Side-chain swaps in a minibinder against Porphyromonas 5-formyltetrahydrofolate cyclo-ligase

The site on Porphyromonas 5-formyltetrahydrofolate cyclo-ligase posed a problem of mixed chemistry. Arginines and lysines shared the surface with acidic, aliphatic and aromatic side chains, many of them in loops, so a binder had to cover nonpolar patches without burying charges that lacked a partner. All structures, and all gains, losses and neutral effects described here, were computed rather than measured.

Target sequence: MTKKELRAQIRQRNREMLAAENRERWSQSIIERIRRLDIFADAKRIGLYHALPDEPDLTGLLREYVQTKQLFIPRVEGDDIAFYAYTGEADLEAEGAYGIAEPTADAATAILPSSLDLLLVPGVAFDRKGSRMGRGKGYYDRFLPATQVRLIGVTFSYRLLEELPTDPWDRPMDGVITESETLFC

Starting minibinder, 92 residues: LYEEVLEALRSIPEGSTPREIVEGILRTRAKYRKPNPEDLAEAVEEYLGYNPEAIKEIVEALEKRMKEKGSRSMYAPHFLNSLKKILEDYEQ

Each variant was built on the best design so far, called the template, and compared with it. Swaps always refer to the binder, as do residues not identified as the target's.

Once R29E/K69Y/K85N was introduced, the binder was predicted to be neither tighter nor weaker. Glu29 in helix 2 settled against target Ala97 and Tyr98, with a backbone hydrogen bond to the latter, where Arg29 had only grazed the surface. Tyr69 in helix 4 lay against target Ala101 and Pro103. However, Asn85 gave up the hydrogen bond from Lys85 to the backbone of target Arg135, and Arg72 lost its backbone bond to target Val76. Gains and losses may have cancelled, and the starting design remained the template.

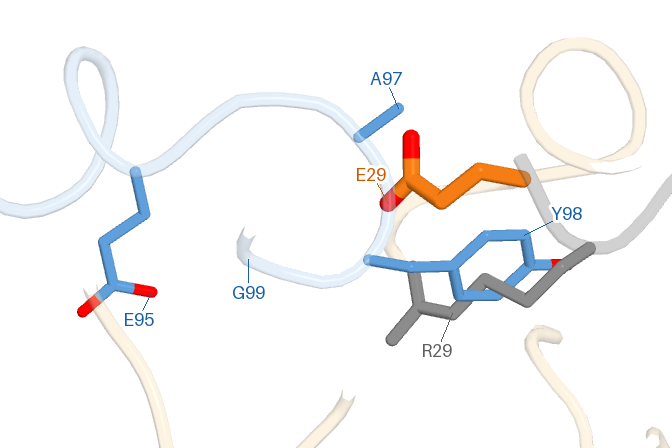
The R29E swap near target Glu95, Ala97, Tyr98 and Gly99, with the old side chain in gray, the new one in orange and target residues in blue. Each close-up shows one of several predicted models, with close polar atoms joined by dashes; some don't hold up in repeat predictions, and the text doesn't count them.

Variant N36P/K69H/K85E was predicted to be affinity-enhancing. In a binder loop, Pro36 kept the contact that Asn36 had made with target Asp54 and added target Pro53, while His69 reached target Ile100. Glu85 in helix 5 made no lasting contact, but the swap removed a positive charge from near target Arg7. A stiffer loop, better packing or reduced repulsion could each have helped, although Arg72 again lost its backbone bond. All three swaps entered the template.

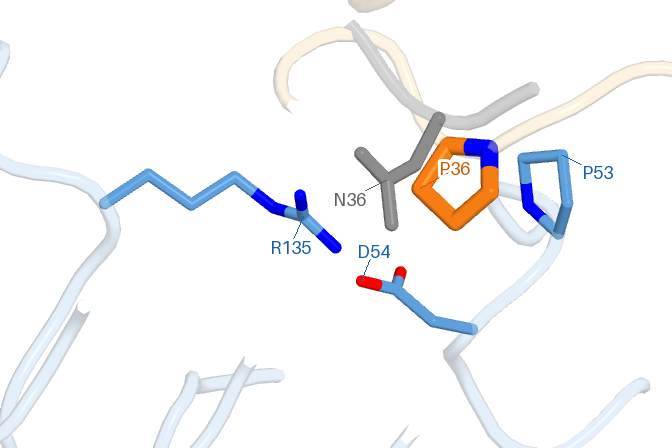
The N36P swap with target Pro53, Asp54 and Arg135.

With P77G, modelled binding improved over the template. Pro77 in helix 5 had rested on target Val76, whereas Gly77 only brushed target Tyr139. The gains lay elsewhere: Arg72 recovered its backbone hydrogen bond with target Val76 and its contact with target Arg75, and Pro37 met target Arg135. Removing the rigid ring may have let the neighboring loop sit better against the target strand. Gly77 was carried forward.

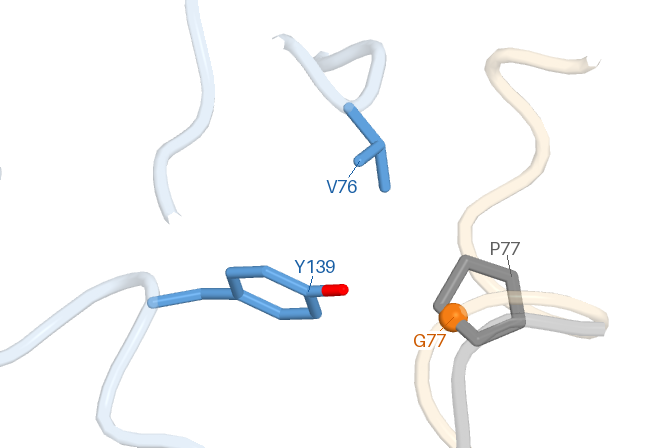
The P77G swap with target Val76 and Tyr139.

For Y75L, predicted binding to the target was lower. Leu75 in helix 5 covered target Leu52 and Pro53, as Tyr75 had, and also reached target Tyr98. Other contacts appeared too, although Pro37 left target Arg135. The contacts did not clearly explain the decline, but a broad aromatic ring may fit this nonpolar patch better than a branched chain. The template kept Tyr75.

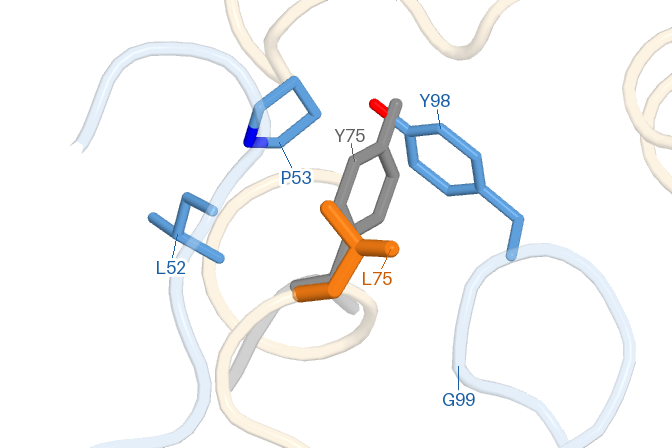
The Y75L swap with target Leu52, Pro53, Tyr98 and Gly99.

In the case of R29Q/P36L/H69I, computed binding worsened sharply. The binder could not be placed reliably on the target, so no new contacts could be read. Of the replaced residues, Pro36 had been the most engaged, lying against target Pro53 and Asp54. Its loss was a plausible but unisolated cause, and none of the swaps was kept.

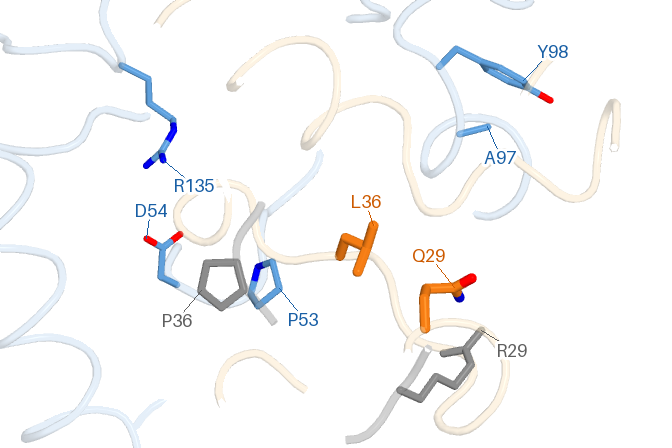
The R29Q and P36L swaps with target Pro53, Asp54, Ala97, Tyr98 and Arg135.

The prediction for E38N/M66R was a probable large loss in affinity. Glu38 in helix 3 had formed a salt bridge with target Arg135, which neutral Asn38 reduced to a hydrogen bond. Arg66 in helix 4 only skimmed target Val76, where Met66 had made no lasting contact. The ion pair seemed worth more than any relief of repulsion from nearby target Asp54, though the added arginine could also have been harmful. The template was unchanged.

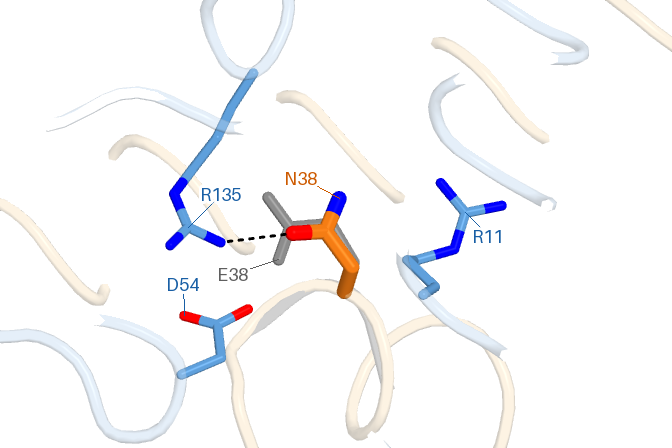
The E38N swap with target Arg11, Asp54 and Arg135.

Once T28I/P36K/H78D was introduced, the design became a far weaker binder in the prediction. No dependable bound arrangement emerged. Thr28 had made no stable contact, but Pro36 had covered target Pro53 and Asp54, and His78 in helix 5 had lain against target Arg135 and Tyr139. Replacing both rings with charged side chains may have undone two patches of packing at once. The variant was set aside.

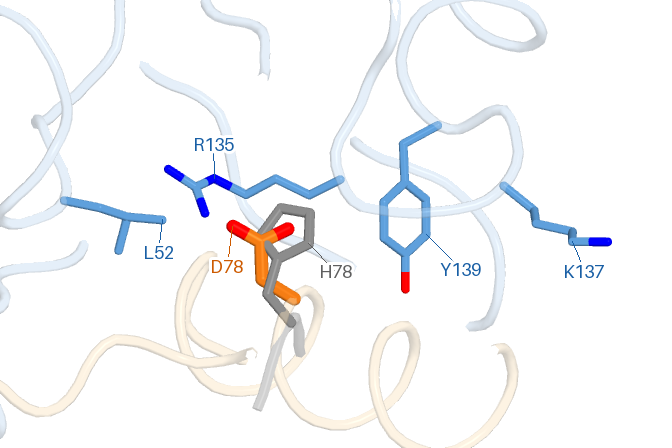
The H78D swap with target Leu52, Arg135, Lys137 and Tyr139.

Variant M74I was computed to be affinity-preserving. The binder's Met74, in helix 5, had touched target Pro74, Ile81 and Tyr139. The shorter, branched isoleucine kept the first of these and exchanged the others for target Val76. This hydrophobic patch apparently accepted either shape, and the template retained methionine.

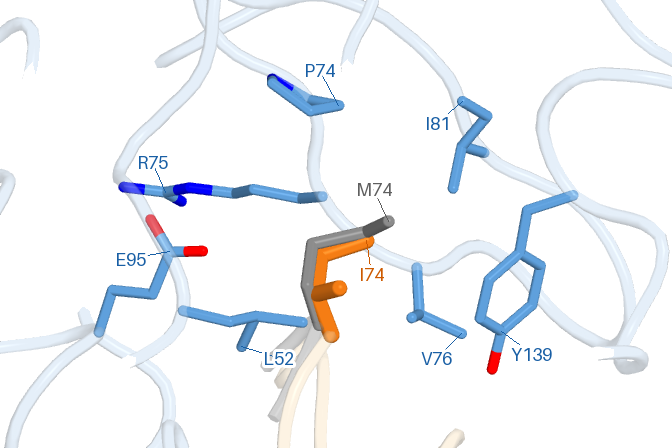
The M74I swap with surrounding target residues, including Pro74, Val76, Ile81 and Tyr139.

With L26M/L40I, modelled binding deteriorated relative to the template. Met26 in helix 2 pressed more fully against target Ala97 and Tyr98 than Leu26 had, and Tyr75 gained target Ile100. Neither residue at position 40 engaged the target consistently. The contacts did not account for the loss, which might have reflected poorer packing within the binder or the lower helix preference of isoleucine. Both leucines stayed.

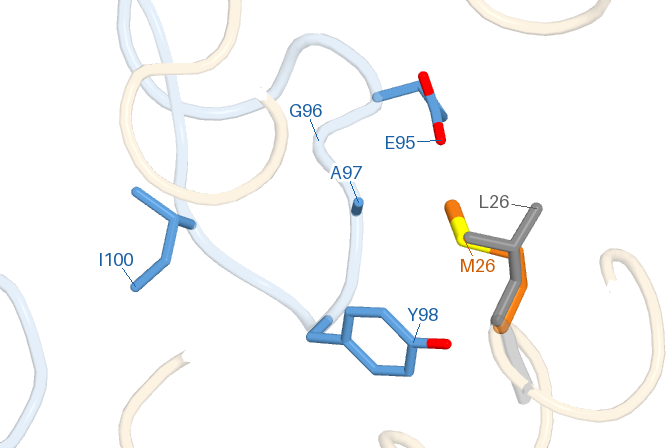
The L26M swap with target Glu95, Gly96, Ala97, Tyr98 and Ile100.

For G49K, predicted binding was steady. This loop position had no persistent contact with the target as either glycine or lysine, so the added charge probably faced solvent. The swap was not adopted.

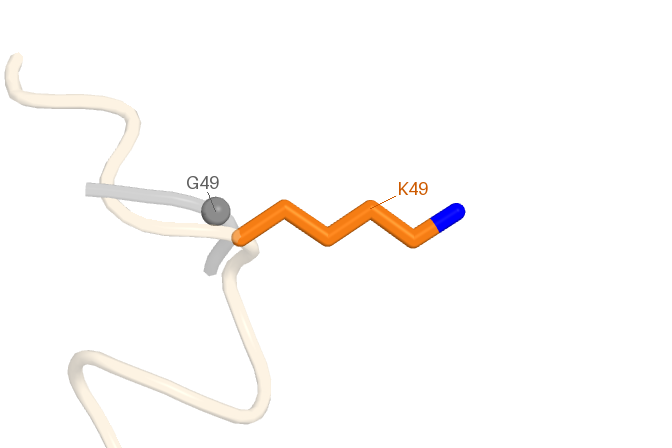
The G49K swap, with no target residue close enough to be drawn.

In the case of K34E/P35I/S73F, computed binding held. All three positions lay in loops. Phe73 spread across target Arg75, Ala94 and Glu95, replacing the contact of Ser73 with target Gly99. Meanwhile the hold on target Pro53 loosened: Glu34 touched it less than Lys34 had, Ile35 remained marginal, and Pro36 left it. The new aromatic packing may have offset these losses, and the template stood.

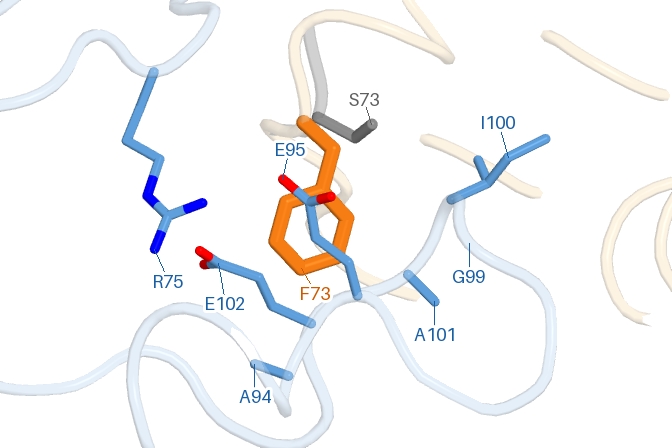
The S73F swap with nearby target residues, including Arg75, Ala94, Glu95 and Gly99.

The computed reading of E38F/E42D/R72L was a probable loss in affinity. Phe38 still lay against target Arg11 but could not pair with target Arg135. Asp42 in helix 3 kept the charge of Glu42 yet lost its salt bridges to target Arg11 and Arg15, perhaps for lack of reach. Leu72 preserved the backbone bond to target Val76 but gave up the arginine's salt bridge to target Glu77 and hydrogen bond to target Tyr84. The binder also shifted on the site, further obscuring each swap's share, and none was retained.

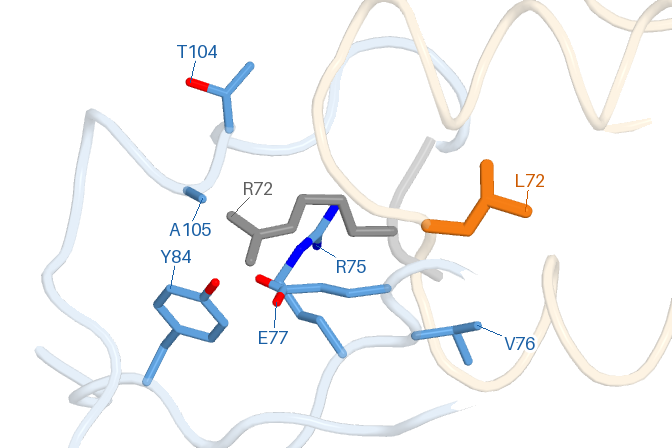
The R72L swap with nearby target residues, including Arg75, Val76, Glu77 and Tyr84.

Once H69L/R72Q/S73G was introduced, the binder was expected to be weaker. Leu69 made firmer contact than His69, covering target Ile100 and Pro103, and Gly73 formed a backbone hydrogen bond with target Gly99. Gln72, however, retained only the backbone bond to target Val76. The new contacts apparently failed to replace those of the long, cationic Arg72 with target Arg75, Glu77 and Tyr84, though glycine could also have loosened the loop. The template was kept.

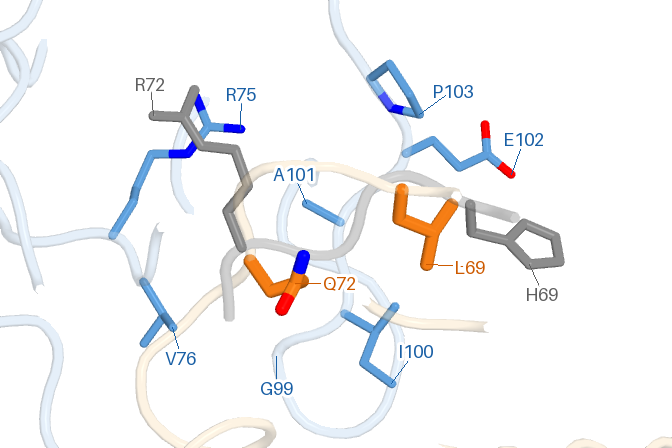
The R72Q and H69L swaps with nearby target residues, including Arg75, Val76, Ile100 and Pro103.

Variant H78R was predicted to be strongly affinity-lowering. Arg78 lay against target Arg135 and Tyr139, as His78 had, but brought a positive charge close to that target arginine, which also lost its contact with the binder's Pro37. A new hydrogen bond from Asn81 to target Tyr139 did not compensate. Repulsion and extra bulk were the likely causes. Because aspartate here had also belonged to a much poorer variant, the position may prefer a compact, largely neutral ring to either charge. His78 stayed.

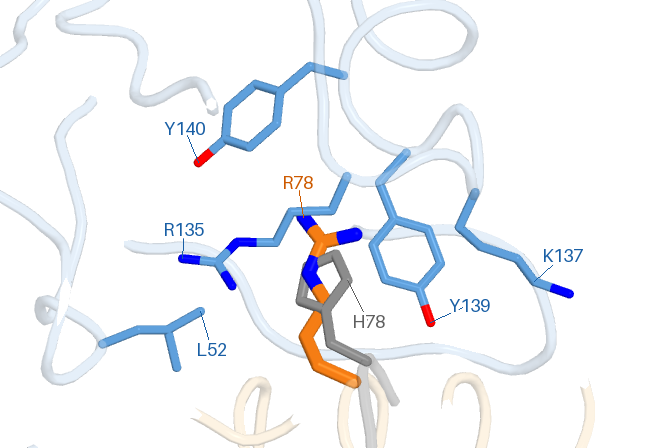
The H78R swap with target Leu52, Arg135, Lys137, Tyr139 and Tyr140.

With P35I/R65V, modelled binding improved over the template. Before and after, position 35 only grazed target Pro53, and position 65 in helix 4 only grazed target Ile100. Elsewhere, Ser71 gained a hydrogen bond to the backbone of target Ile100, while Pro36 left target Pro53. The benefit therefore seemed indirect, perhaps a better seating of the loop carrying Ser71. P35I had also appeared in a neutral variant, but neither swap was tested alone. Both entered the template.

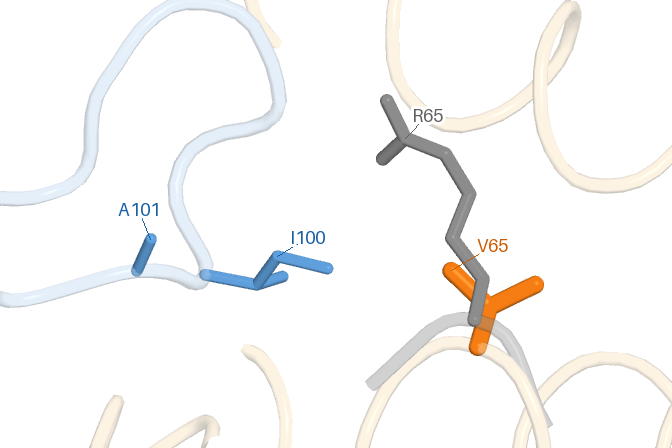
The R65V swap with target Ile100 and Ala101.

For E42W/R72W, predicted binding was lower. Trp42 leaned on target Arg11 but lost the salt bridges to it and to target Arg15. Trp72 kept the backbone bond to target Val76 and moved onto target Ile100, abandoning target Arg75, Glu77 and Tyr84, while Ser71 lost its hold on target Ile100. Aromatic bulk appeared a poor substitute for complementary charge, and the pair was rejected.

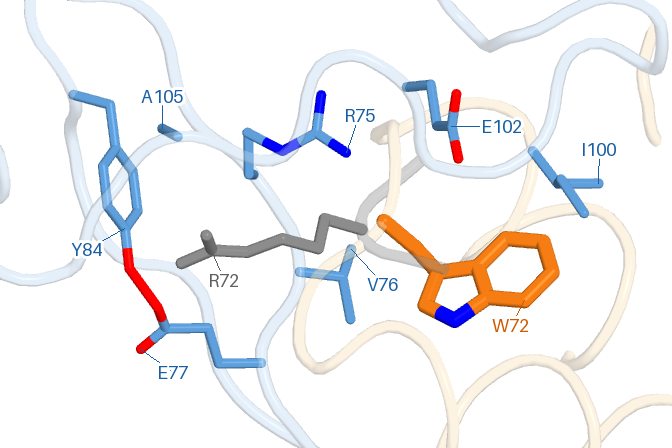
The R72W swap with nearby target residues, including Arg75, Val76, Glu77, Tyr84 and Ile100.

In the case of R29V/K34L/D39M, computed binding worsened. Met39 in helix 3 still touched target Arg15 but could not reproduce the salt bridge of Asp39. Positions 29 and 34 lost only marginal contacts, and Ser71 lost its hydrogen bond to target Ile100. The missing ion pair was a reasonable explanation, though not an isolated one, and the template was left as it was.

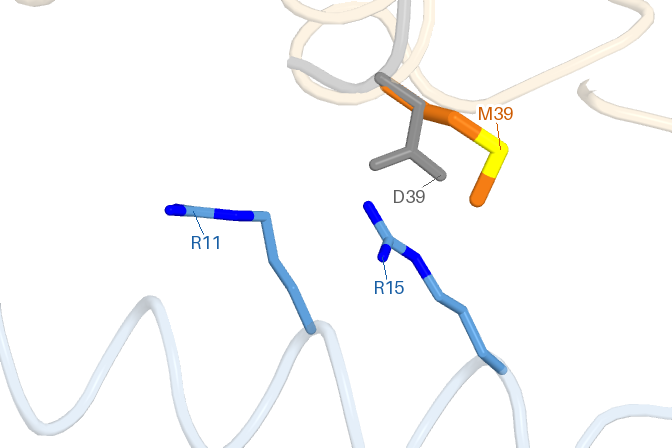
The D39M swap with target Arg11 and Arg15.

The best design overall carried P35I/N36P/R65V/K69H/P77G/K85E. It was predicted to bind far better than the starting design, and its interface was modelled with confidence.

Final sequence: LYEEVLEALRSIPEGSTPREIVEGILRTRAKYRKIPPEDLAEAVEEYLGYNPEAIKEIVEALEKVMKEHGSRSMYAGHFLNSLKEILEDYEQ

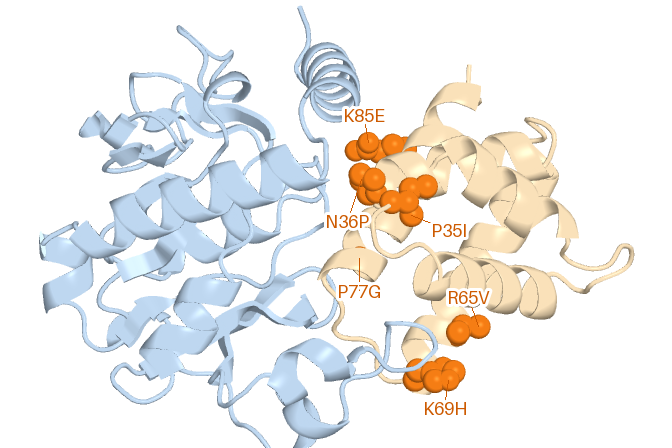
The whole final complex, with the target in pale blue, the binder in pale orange and side chains that differ from the start as orange spheres.

Taken together, the predictions favored an acidic face on binder helix 3, with Glu38 paired to target Arg135, Asp39 to target Arg15, and Glu42 to target Arg11 and Arg15. They also favored arginine at position 72, where every residue tried could make the backbone bond to target Val76 but only arginine engaged target Glu77 and Tyr84. These preferences rested on combined swaps. Single swaps gave more direct support for aromatic Tyr75 over target Leu52 and Pro53, for glycine over proline at position 77, and for His78 against target Arg135 and Tyr139, while position 74 accepted either methionine or isoleucine. Pro36 beside target Asp54, and His69 and Ser71 at target Ile100, extended the favored interface. The changes to avoid were a positive charge at position 78, shortened or neutralized acids on helix 3, and nonpolar contact gained at the expense of a salt bridge.